Student: What is the target, and where does the binder sit on it?

Tutor: It is a Clostridium phage protein, possibly just one domain. The site is rich in acidic side chains and spans a helix face, neighboring loops and short stretches of strand.

Student: Here is the target sequence: MDKWMYSLTDSEVWQGEEFNTKEEAITEGRKEAIRGQEEEFRNDYFSVGQIEKVFPSGVDVENILENVAENTRADICEVGDDYLYDVTENHSQELEEKLNEVLFEWMKKYEYEPTFYAIKNIEQIEL

And here is the starting minibinder, 91 residues long: SSSSLSSLLSEGGRFQISPPKPTPEQRAEAIAEAARLIAELRRSPENRRQAAFLATLLEKAEAAEPSGDLRDYYRLVARSYLAKRRLAEQQ

The predicted pose of the binder on its target:
């Protein structure tokens, strides 16, 4: 269940409390927007949006194979310019799956997964 | 639900994000920036009320720092953003 936030600003970066429901975010956002309105002149609305966890896209196996081929032939003649050109789609996909498994496990182990969230389903709420 | 960053960027390139919780160093930097902003606001009579409001939030954010409660910090950050925009518009 994805949580909700509110934003009192037009910033692309939303910092604030997370709420279990859209209604809670609206209620609290309205309270905070009204709280400071007398001291500020600003728009007659605020925003709410839903937090979405972001995951890494994974490896680009075609680039990895190209890099391996280039590195292998860097200090030798151009014999084998087509090294790894015959890798099939099925074999590339199998390799991609195995590499991603290792990469994502490693990223989780050492806490390299994204720690920021995307915001979706954004709505403006009139005051 | 979840989505890769690549997928989100391909939808037109621009989107809103929620960053991780601030480190103590990031909190201190934002508090120091807010203090400078309050001083700037106080230089003009038309900003006096906003400066006072922001100063109240700054005190609360500082008082909450030992507990780790971030609510007043987030209020301070949002109101600092709005105040900076107002100053820019007054130029």
């Amino acid at each position: 269940m994805d949580k909700w936030m509110y934003s009192l600003t037009d910033s692309e970066v939303w910092q604030g409390e997370e709420f279990n429901t859209k209604e809670e975010a609206i209620t609290e956002g309205r309270k905070e927007a009204i709280r400071g309105q007398e001291e500020e002149f600003r728009n007659d609305y605020f925003s709410v949006g839903q937090i979405e966890k972001v995951f890494p896209s994974g490896v680009d196996v075609e680039n990895i194979l190209e890099n391996v081929a280039e590195n292998t032939r860097a200090d030798i003649c151009e014999v084998g310019d087509d090294y790894l050109y015959d890798v099939t789609e099925n074999h590339s996909q199998e390799l991609e799956e195995k590499l991603n498994e290792v990469l994502f496990e490693w990223m989780k182990k050492y806490e390299y997964e994204p720690t920021f969230y995307a915001i979706k389903n954004i709505e403006q709420i009139e005051l | 639900s979840s989505s890769s960053l690549s997928s989100l960027l391909s939808e037109g390139g621009r989107f809103q994000i929620s960053p991780p919780k601030p480190t103590p160093e990031q909190r201190a930097e934002a508090i120091a920036e807010a203090a400078r902003l309050i001083a700037e606001l106080r230089r003009s009579p038309e900003n006096r009320r906003q400066a006072a409001f922001l100063a109240t939030l700054l005190e609360k954010a500082e008082a909450a720092e030992p507990s780790g409660d971030l609510r007043d910090y987030y209020r301070l950050v949002a109101r600092s953003y709005l105040a900076k925009r107002r100053l820019a518009e007054q130029q």

Tutor: All the structures and binding effects we discuss are computed, not measured. Mutations are always in the binder, and each step is compared with the current lead, initially the starting design.

Student: We begin in helix 4 with R79L.

Tutor: The prediction is essentially unchanged. Arginine hydrogen-bonds to the backbone of target E32, whereas leucine rests against target F41. Trading a polar contact for a hydrophobic one may simply break even, and R79 stays.

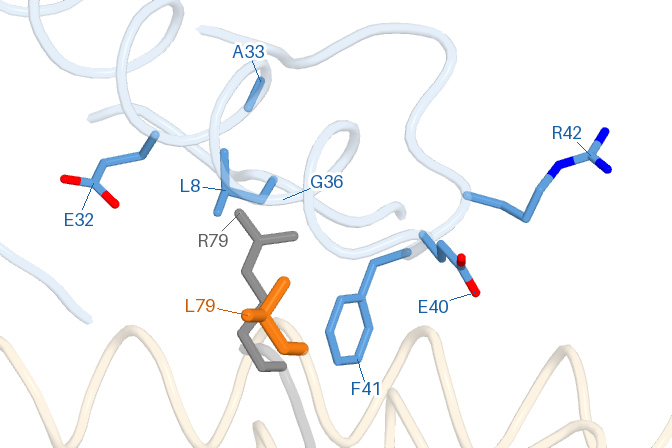
R79L near target E32, G36 and F41, with the old side chain gray, the new one orange and target residues blue. The close-ups each come from a single predicted structure, whose polar contacts are dashed; only those that persist from model to model count as bonds in the text.

Student: What about S4T with Y81H?

Tutor: That is a large predicted loss, with no reliable bound arrangement. Binder S4 has no lasting target contact, but Y81 lies against target T9 and S11 and hydrogen-bonds to D10. The smaller histidine may not bridge that loop, though the mutations are not separated.

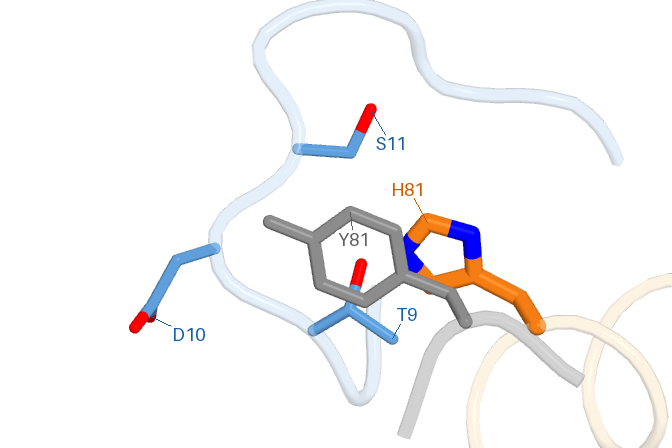
Y81H beside target T9, D10 and S11.

Student: And Q16W with P19F?

Tutor: The pair is computed to be strongly unfavorable, again leaving the binder's placement uncertain. In the binder's loop, Q16 fits among target E12, W14, I119 and I122, while P19 meets target V13 and Q15. Bulky rings might crowd this stretch, or losing proline might loosen it.

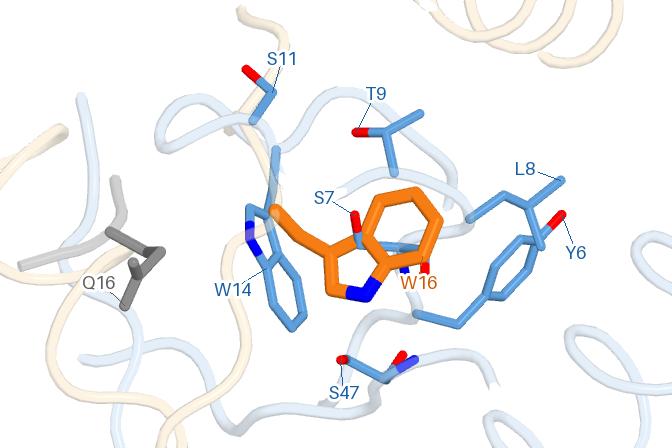
Q16W overlaid on the earlier pose, near target T9, S11 and W14.

Student: Next comes Q16R alone.

Tutor: A predicted gain, and it becomes the current lead. Arginine keeps glutamine's neighbors and its backbone hydrogen bond with target I119. Elsewhere, binder L5, S6 and L8 pick up contacts with target F55, S57 and V54, respectively. Positive charge could suit these acidic surroundings, but the local contacts don't explain the gain.

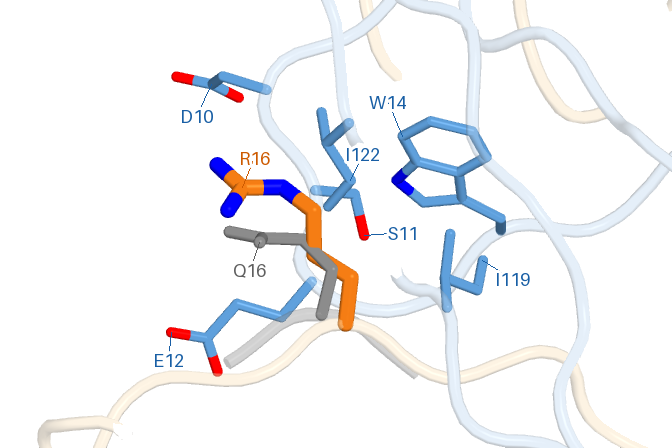
Q16R among target E12, W14, I119 and I122.

Student: What does Y73F do in helix 4?

Tutor: It is computed to be neutral. Tyrosine only grazes target Q15, and phenylalanine makes no lasting contact, so the hydroxyl seems dispensable. A salt bridge from binder R86 to target E40 also disappears. The current lead stands.

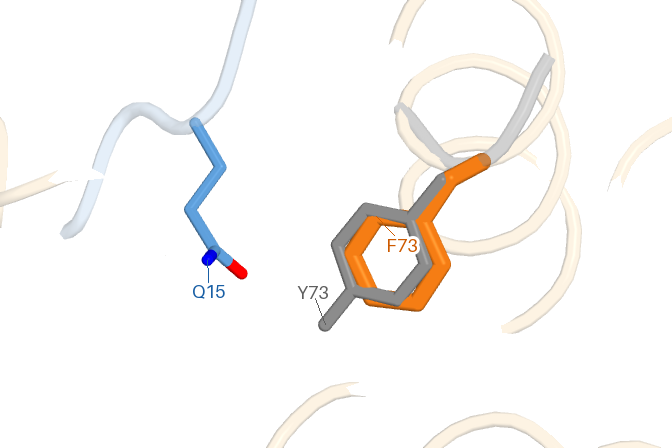
Y73F near target Q15.

Student: Now R14K with R16N.

Tutor: Predicted binding holds about level, so neither is adopted. Lysine drops the salt bridge from binder R14 to target E12, while asparagine preserves the contacts at 16. Binder R71 gains a salt bridge to target E17, which may compensate. Position 16 apparently need not be charged.

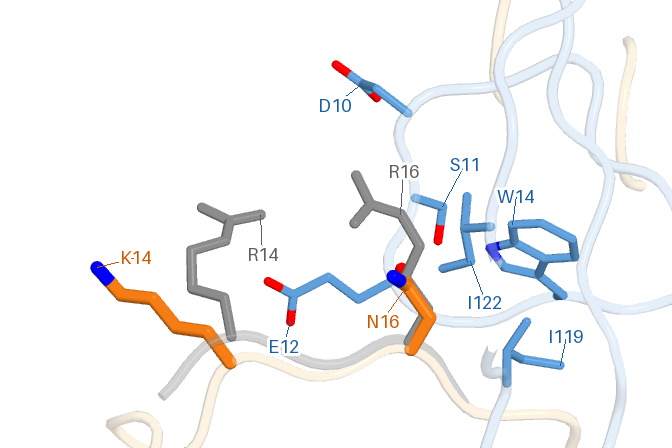
R16N and R14K, with target E12, W14, I119 and I122.

Student: How about R49Q and A78D?

Tutor: Together they give a predicted loss. In helix 3, R49 brushes the target's acidic E38, E39 and E40, while glutamine settles against E40. In helix 4, aspartate, like alanine, makes only glancing contact near target T9. Binder L8 and R71 also lose packing. Making the binder more negative against an acidic site is a plausible cause, but neither mutation is isolated.

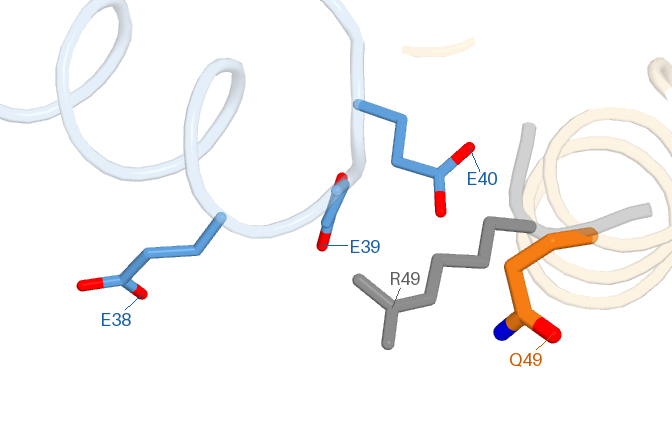
R49Q facing target E38, E39 and E40.

Student: Then F15Y, in the loop.

Tutor: No real change is predicted. Either ring just skims target E12, so the added hydroxyl seems to have little to engage. F15 stays.

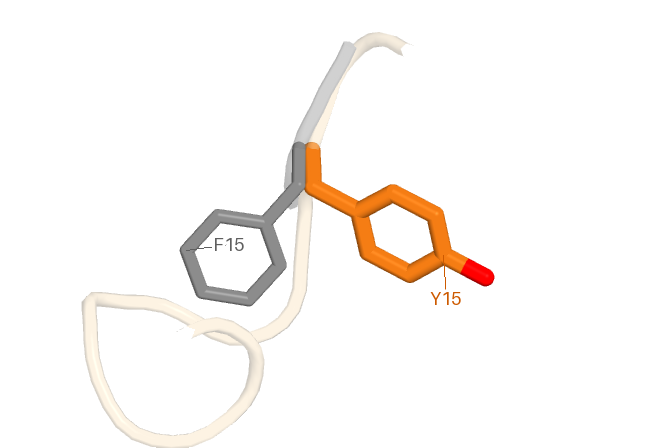
F15Y, with no target residue close enough to draw.

Student: What happens with Q50P and R79Y?

Tutor: This step is computed to be favorable, and both join Q16R in the current lead. Proline, in helix 3, keeps glutamine's contact with target F41 and adds E40. Tyrosine retains arginine's contact with F41 and its hydrogen bond to the E32 backbone. It also nestles against target L8, E32 and G36, and hydrogen-bonds to the G36 backbone and the E32 side chain.

A ring with a hydroxyl can pack and hydrogen-bond at once, which might explain why leucine offered no advantage. Proline may share the credit, though, and binder R49 also engages target E38 and E39 more closely.

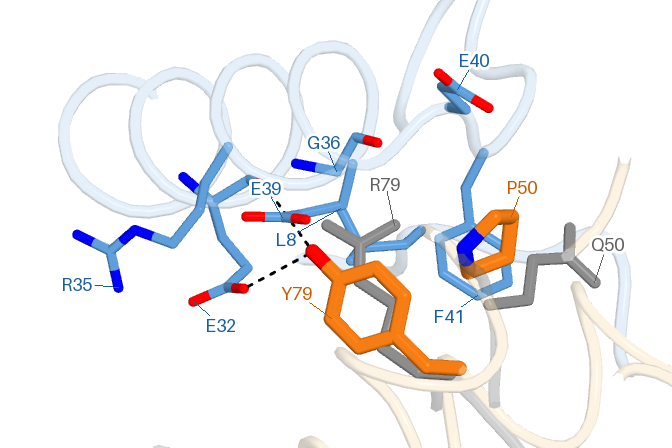
R79Y and Q50P, with target L8, E32, G36, E40 and F41.

Student: Next, S18G with R85K.

Tutor: The computed result is a tie, and the current lead stays. In the loop, serine's faint contact with target W14 gives way to a backbone hydrogen bond between glycine and target Y117. In helix 4, lysine preserves the salt bridge to target D10, suggesting that either positive side chain serves.

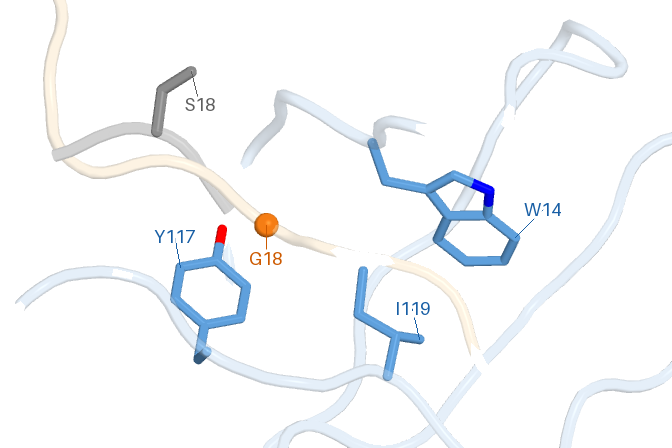
S18G near target W14, Y117 and I119, with the old binder overlaid on the new pose.

Student: And F15L with R49F?

Tutor: Neither a gain nor a loss is predicted, so both are left behind. Binder position 15 remains peripheral. Phenylalanine at 49 keeps contact with target E40 but gives up the salt bridge to E39 and the hydrogen bond to the E38 backbone. Those bonds seem expendable, perhaps because water competes for them.

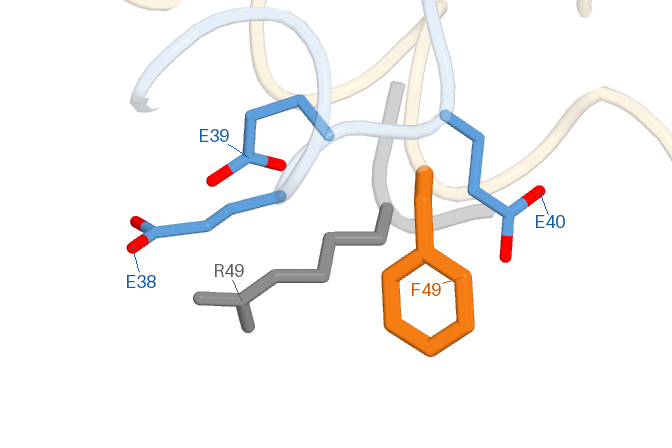
R49F beside target E38, E39 and E40.

Student: What about Y74N with Y79M?

Tutor: The predicted loss is large. In helix 4, Y74 covers target Q15 and G16, but asparagine reaches only G16. Methionine at 79 keeps only target F41, losing tyrosine's other packing and its hydrogen bonds. Both rings probably provide useful surface, though their shares cannot be separated.

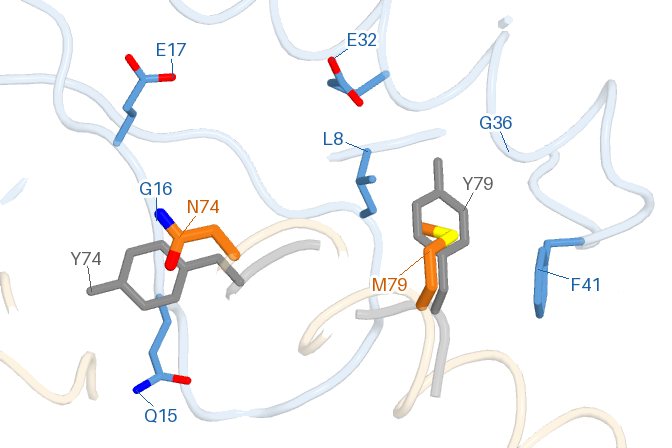
Y79M and Y74N, with target Q15, G16, E32, G36 and F41.

Student: Then I17S and R75K.

Tutor: They are computed to be about neutral and are not kept. Isoleucine's light contacts around target W14 and F116 are replaced by backbone hydrogen bonds to E12 and W14, which need no particular side chain. In helix 4, lysine matches arginine, forming a salt bridge with target E32 while sitting near the like charge of target R35.

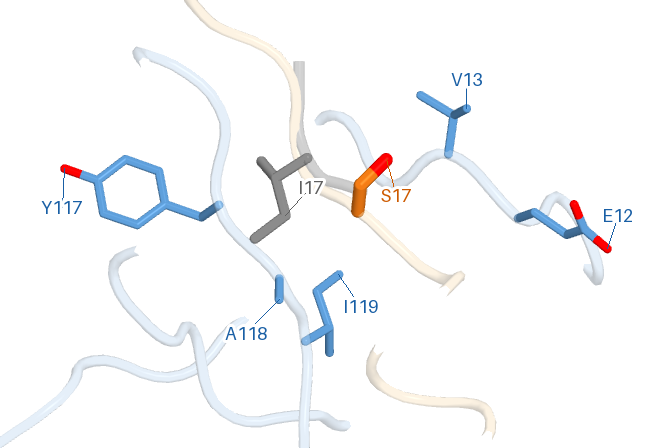
I17S near target E12, V13 and Y117, with the old binder overlaid on the new pose.

Student: What does R71K do?

Tutor: It leaves the prediction where it was. Arginine, in helix 4, hardly reaches target E28, and lysine leans on target E17 instead. The charge is conserved, and the change of partner seems unimportant. R71 stays.

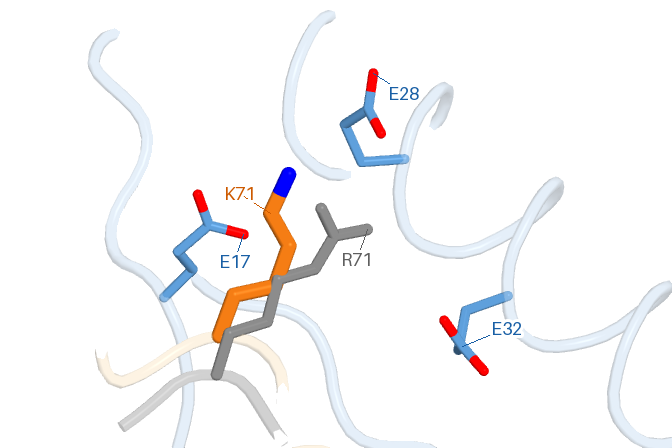
R71K among target E17, E28 and E32.

Student: And L82V with R85Q?

Tutor: That combination is computed to be unfavorable. In helix 4, leucine spans target T9 and F41, while the shorter valine reaches only F41. Glutamine reduces the salt bridge with target D10 to a hydrogen bond. Lost reach, lost charge or both could be responsible.

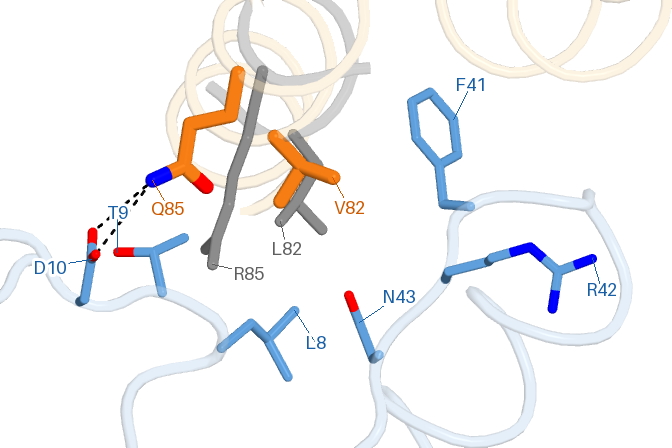
L82V and R85Q, with target T9, D10 and F41.

Student: How about L8R with R71L?

Tutor: Predicted binding is much the same, so the current lead holds. Arginine in helix 1 replaces leucine's slight contacts with a salt bridge to target E52, and leucine at 71 lies against target E17. An extra salt bridge evidently does not guarantee a gain.

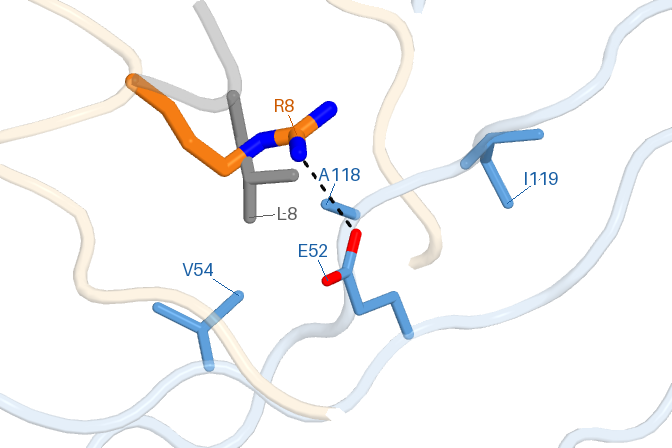
L8R near target E52, V54 and A118.

Student: Which design comes out best overall?

Tutor: The one carrying Q16R, Q50P and R79Y. It shows a large predicted gain over the start, with a confidently modelled interface.

Its sequence is: SSSSLSSLLSEGGRFRISPPKPTPEQRAEAIAEAARLIAELRRSPENRRPAAFLATLLEKAEAAEPSGDLRDYYRLVAYSYLAKRRLAEQQ

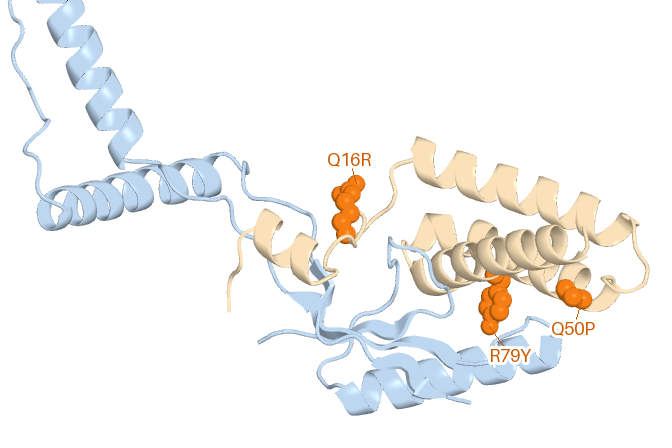
The final complex, with the target pale blue, the binder pale orange and side chains that differ from the start as orange spheres.

Student: So what does this target want from a binder?

Tutor: The predictions favor an interface carried mainly by helix 4. They favor tyrosine at binder 79, packing and hydrogen-bonding among target L8, E32, G36 and F41, flanked by Y74 over target Q15 and G16 and Y81 along target T9 to S11. They also favor leucine's reach at 82 and positive side chains at 75 and 85, facing target E32 and D10. From helix 3, P50 and F53 add packing around target F41.

Arginine at binder 16 is favored over glutamine, though it is not among the final model's main contacts, while 15, 17, 18, 71 and 73 tolerate the changes tried. The predictions argue against replacing the tyrosines at 74, 79 and 81 with smaller residues, shortening 82 while neutralizing 85, putting bulky rings at 16 and 19, or adding an acid at 78 while neutralizing 49. Those warnings all come from paired mutations, so the blame on any single position remains an inference.